The starting design is a nanobody set against a DUF559 domain-containing protein from Betaproteobacteria. Its CDR1 and CDR3 loops reach a helix and the neighbouring strands, CDR2 lies between that helix and a strand edge, and the framework meets the target's tail. Every structure and binding outcome described here is computed rather than measured.

Target sequence: MQRISPQSRNFSRQLRSKMTDAESHLWRRLRGRQIDGLKFRRQHPVGKFILDFACIEVKLAIEVHGGQHGELLTSDRTRTEWLEQQGWKILRFWNNEVLQNTGDVVEQIHRTITVSLNLNTPSP

Starting nanobody: QVQLVESGGGLVQAGGSLKVSCAASGRTSSILIMAWFRQAPGKEREFVSGIIWSGLTLYADSVKGRFTISRDNTKNTVSLQMDSLKPEDTAVYYCAAFTLETGPGGRYTPKQYWGQGTQVTVSS

Numbering is sequential along each chain, with no antibody scheme applied. Edits are always in the binder, and each variant is compared with the template, the best design so far.

## Position 53

Q: What happens with W to M at position 53, in CDR2?

A: The predicted effect is strongly negative, and the template stays. W53 hydrogen-bonds to the backbone of target V58 and K59 and lies against target V58, L60, K89, T112 and S116. The variant cannot be placed reliably. Methionine lacks both the broad ring and its NH donor, which probably help anchor the loop.

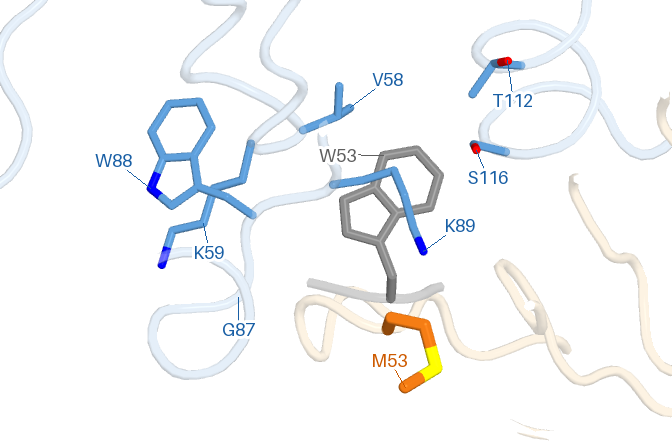
W to M at position 53, overlaid on the template's pose near target V58, K59 and K89, with the old side chain gray, the new one orange and target residues blue. Only one of the repeated predictions is pictured each time, with dashes for its possible hydrogen bonds; only those that persist from model to model count as bonds in the text.

## Positions 29, 58 and 107

Q: How does a variant fare with S to Q at position 29, L to V at 58 and R to F at 107?

A: It underperforms in silico and is dropped. In CDR1, Q29 gains a backbone hydrogen bond to target K89. In CDR2, the shorter valine leaves target L119 and only grazes L117. In CDR3, F107 keeps contact with target Q108 but loses the salt bridge to target D104. Either loss could be responsible.

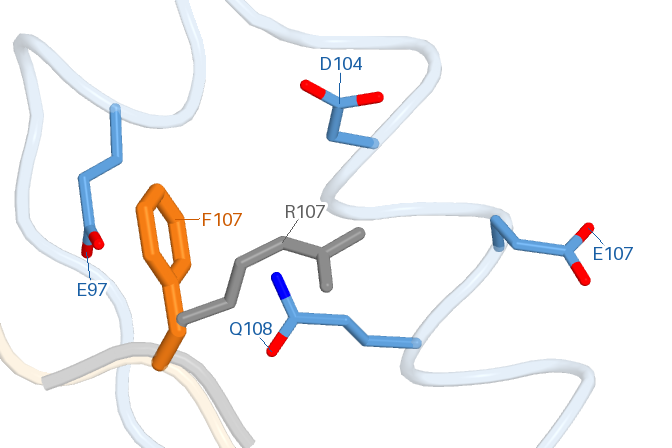
R to F at position 107, with target D104, E107 and Q108.

## Position 33

Q: What does I to E at position 33, in CDR1, do?

A: It is expected to enhance affinity, and E33 enters the template. Isoleucine touches target V115, S116 and L119, while glutamate keeps only the last two. No new salt bridge appears, so the contacts do not explain the gain.

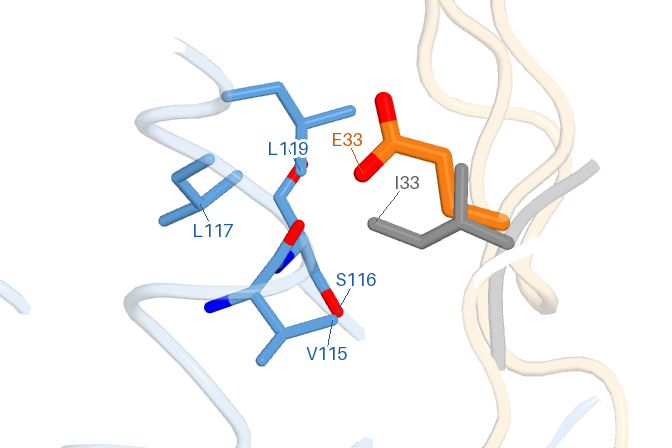
I to E at position 33, with target V115, S116 and L119.

## Position 100

Q: And L to V at position 100, in CDR3?

A: The variant underperforms in silico, so leucine stays. Both side chains rest against target T112, and binder W53 adds a contact with target K59. No lost partner accounts for the result, though the shorter valine may fill the space less well.

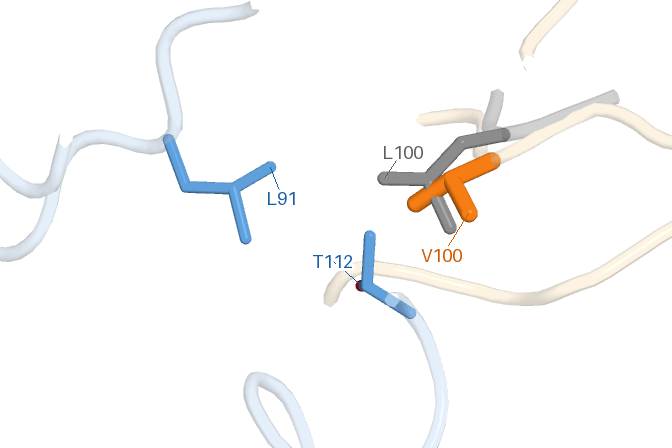
L to V at position 100, with target L91 and T112.

## Position 54

Q: What follows from S to L at position 54, in CDR2?

A: Affinity is expected to fall sharply, and the edit is discarded. S54 sits against target K59, right beside binder W53. With leucine, the model finds no dependable binding arrangement. A larger side chain may crowd this strand edge.

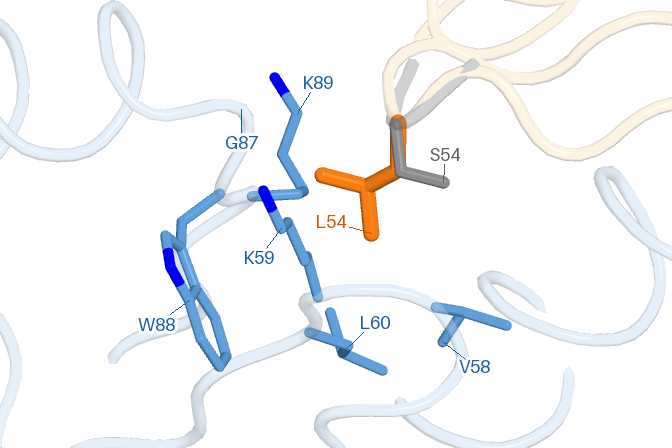
S to L at position 54, overlaid on the template's pose near target V58, K59 and L60.

## Position 98

Q: How does F to I at position 98, in CDR3, compare?

A: The predicted effect is neutral, and the template keeps F98. Isoleucine reaches the same target residues, V115 and L119, although binder L100 loses touch with target T112. This nonpolar patch apparently accepts an aliphatic side chain as well as a ring.

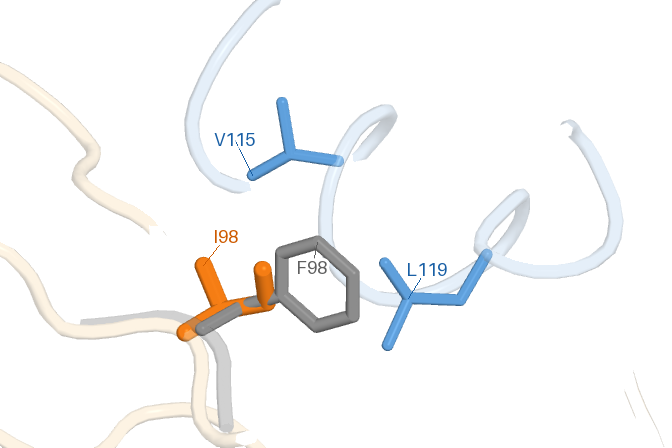
F to I at position 98, with target V115 and L119.

## Positions 56, 100 and 108

Q: What about L to N at position 56, L to I at 100 and Y to W at 108?

A: The variant underperforms badly in silico and is set aside. In the template, L56 brushes target V58 and L100 meets target T112. Y108 lies against target L91 and F93, hydrogen-bonds to the backbone of target R92, and bonds through its own backbone to target Q108. The variant has no trustworthy pose. Replacing tyrosine with a bulkier ring that lacks its hydroxyl is a plausible cause, but that edit is not tested alone.

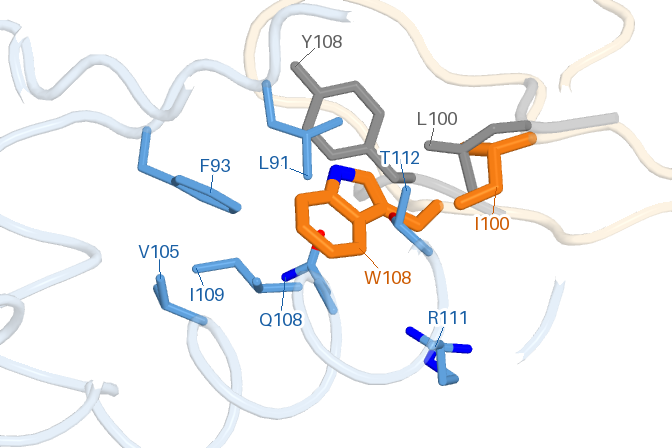
Y to W at position 108 and L to I at 100, overlaid on the template's pose near target L91, F93, Q108 and T112.

## Position 110

Q: What comes of P to I at position 110, in CDR3?

A: The predicted effect is positive, and I110 joins the template. Proline rests against target R111, whereas isoleucine reaches V115, one helical turn along. Binder L100 also shifts from target T112 to L91. Both new pairings are hydrophobic, which may explain the gain.

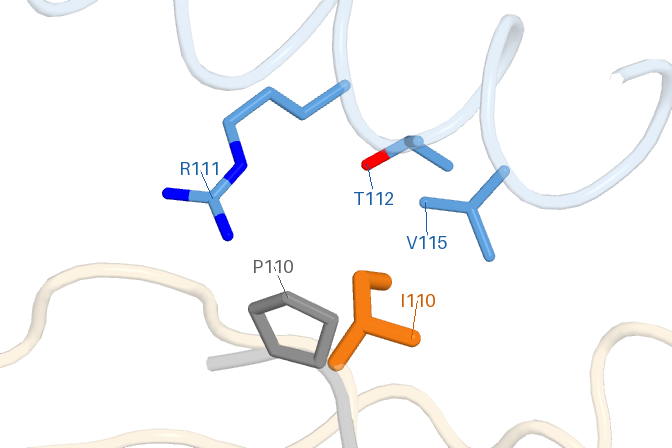
P to I at position 110, with target R111, T112 and V115.

## Positions 29, 32 and 112

Q: What is the result of S to E at position 29, L to V at 32 and Q to L at 112?

A: A large drop in affinity is expected, so none is kept. In the template, S29 skims target K89, L32 contacts target K89 and T112, and binder Q112 has no steady partner. The variant's placement is uncertain. Shortening L32 may remove useful packing, though the other edits could contribute.

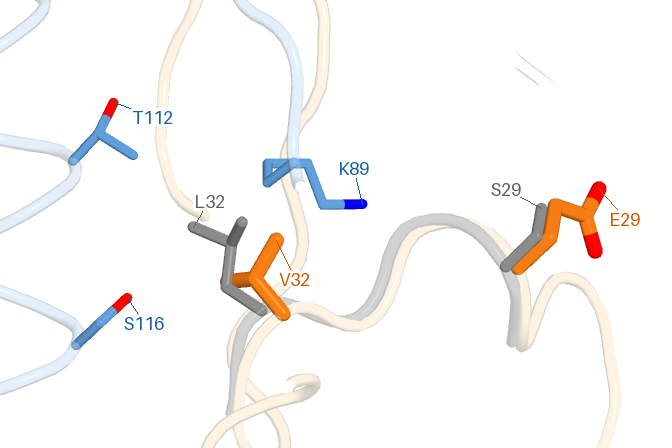
L to V at position 32 and S to E at 29, overlaid on the template's pose near target K89 and T112.

## Position 52

Q: How does I to L at position 52, in CDR2, turn out?

A: It underperforms in silico, and I52 remains. Isoleucine fits against target V58 and S116, while leucine only brushes target I113. Binder S29, E33 and R45 gain contacts with target K89, S116 and P124 respectively, but these do not compensate. The two side chains are isomers, so the position of the branch probably matters.

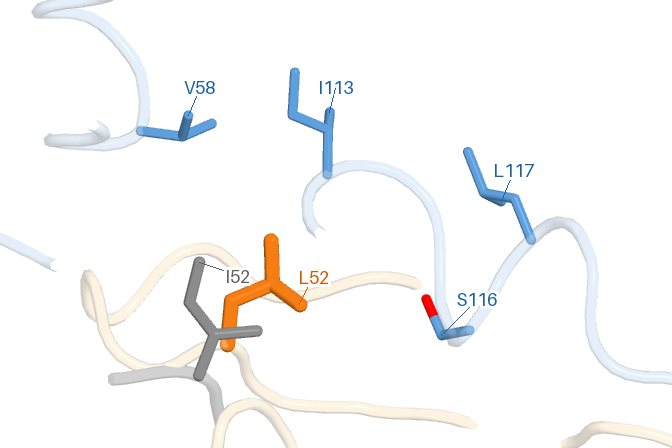
I to L at position 52, with target V58, I113 and S116.

## Positions 29, 31 and 107

Q: What happens with S to W at position 29, I to D at 31 and R to F at 107?

A: The predicted effect is heavily negative, and the template holds. S29 and I31 only graze target K89. R107 forms a salt bridge with target D104, despite the like charge of target R111 nearby. No convincing complex emerges for the variant. Phenylalanine cannot make that bridge, but the CDR1 edits may share the blame.

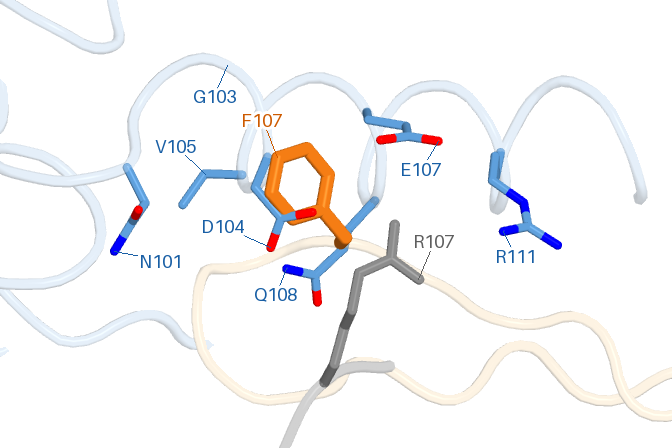
R to F at position 107, overlaid on the template's pose near target D104, Q108 and R111.

## Positions 33, 107 and 110

Q: How about E to A at position 33, R to S at 107 and I to S at 110?

A: This variant underperforms by a wide margin in silico and is not kept. A33 contacts target L119 in place of S116. S107 loses the bridge to target D104, and S110 leaves target V115 for a faint contact with R111. New contacts elsewhere, including binder F47 with target N120, apparently cannot replace the charge pair and hydrophobic packing.

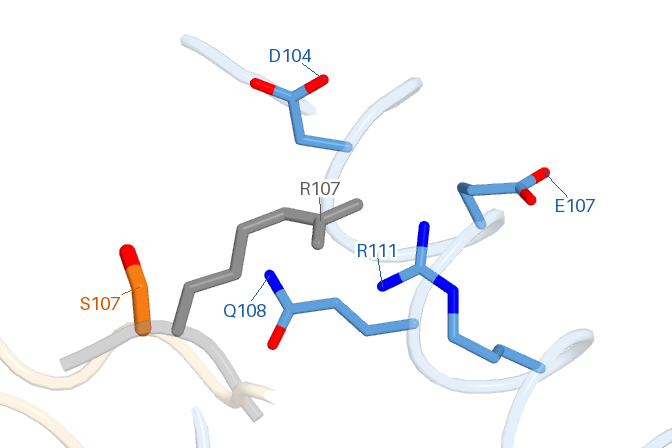
R to S at position 107, with target D104, E107, Q108 and R111.

## Positions 32, 33 and 58

Q: What do L to D at position 32, E to M at 33 and L to Y at 58 do together?

A: They are expected to reduce affinity greatly, and the template is unchanged. D32 forms a salt bridge with target K89 but loses T112. M33 adds target V115, and Y58 keeps target L117 while hydrogen-bonding to the backbone of S116. These gains leave the result unexplained, although stripping water from aspartate may cost more than its bridge returns.

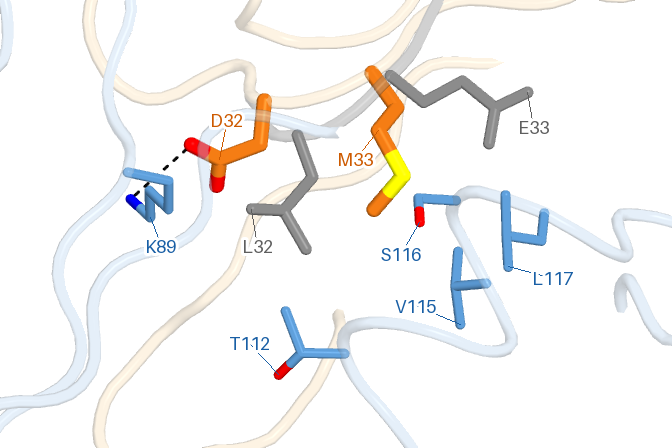
E to M at position 33 and L to D at 32, with target K89, T112, V115 and S116.

## Positions 33, 56 and 102

Q: What follows from E to I at position 33, L to I at 56 and T to G at 102?

A: The variant outperforms the template in silico and replaces it. I33, the original residue, adds target L119 to its contact with S116, and I56 settles against target V58, which leucine only skims. Position 102 has no steady partner either way, but nearby binder P104 now meets target R92 and F93, perhaps because glycine lets CDR3 bend. No single edit can take the credit.

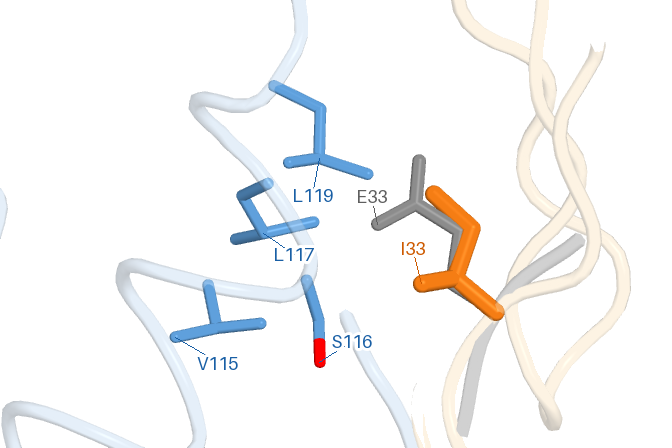
E to I at position 33, with target V115, S116 and L119.

## Positions 34, 104 and 111

Q: What about M to T at position 34, P to D at 104 and K to H at 111?

A: The predicted effect is positive, and all three are carried forward. Binder positions 34 and 111 have no steady target contact before or after. P104 lies against target R92, F93 and W94, while aspartate only brushes target G70, L72 and W94. Binder G105 also loses a backbone hydrogen bond to target E97. The contacts offer no explanation for the improvement.

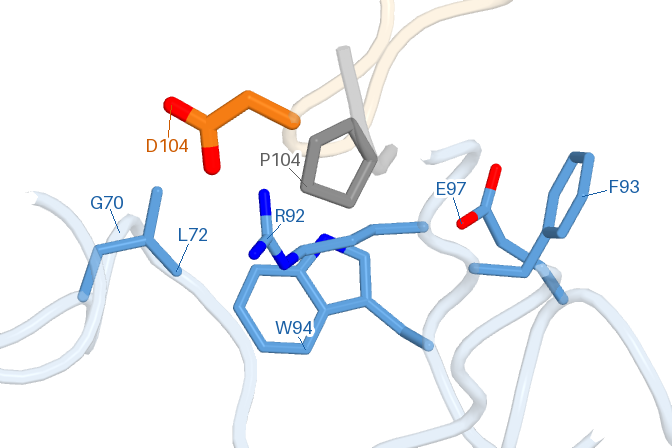
P to D at position 104, with target G70, L72, R92, F93 and W94.

## Positions 56, 98 and 104

Q: How does a variant fare with I to A at position 56, F to I at 98 and D to K at 104?

A: Affinity is expected to drop steeply, and the template stands. A56 loses target V58, I98 keeps target V115 but not L119, and K104 only grazes target L72 and W94. Binder I52 and L58 also lose target L117. Since the edit at 98 is neutral alone in an earlier template, the lost CDR2 packing or the charge reversal seems the likelier cause.

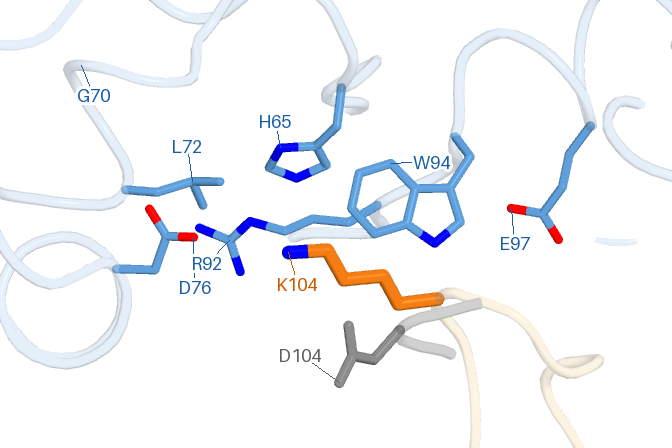
D to K at position 104, with target L72, R92 and W94.

## What this target wants

The best design overall is the variant that introduces T34, D104 and H111, and it also differs from the start by I56, G102 and I110. It far outperforms the starting nanobody in silico, and its interface is predicted with confidence.

Final nanobody: QVQLVESGGGLVQAGGSLKVSCAASGRTSSILITAWFRQAPGKEREFVSGIIWSGITLYADSVKGRFTISRDNTKNTVSLQMDSLKPEDTAVYYCAAFTLEGGDGGRYTIHQYWGQGTQVTVSS

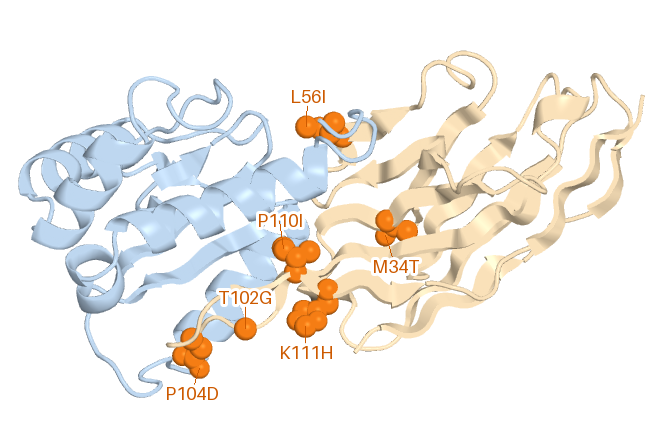
The final complex, with the target pale blue, the binder pale orange and side chains that differ from the start as orange spheres.

The predictions favor a CDR2 with tryptophan at 53 to bond with the backbone of target V58 and K59, a small serine at 54 and isoleucine at 52. Along the target helix, they favor hydrophobic side chains at binder positions 98 and 110, facing V115. Leucine does better than valine at 100, while 33 accommodates glutamate or isoleucine.

With less certainty, since the evidence comes from combined edits, they favor keeping binder L32 against target K89 and T112, I56 against target V58, R107 paired with target D104, and Y108 against target L91 and F93.

The models argue against bulk at 54, removing the ring at 53, and assuming that similar hydrophobic residues are interchangeable. An added hydrogen bond or salt bridge does not guarantee better predicted binding, particularly when existing packing is lost.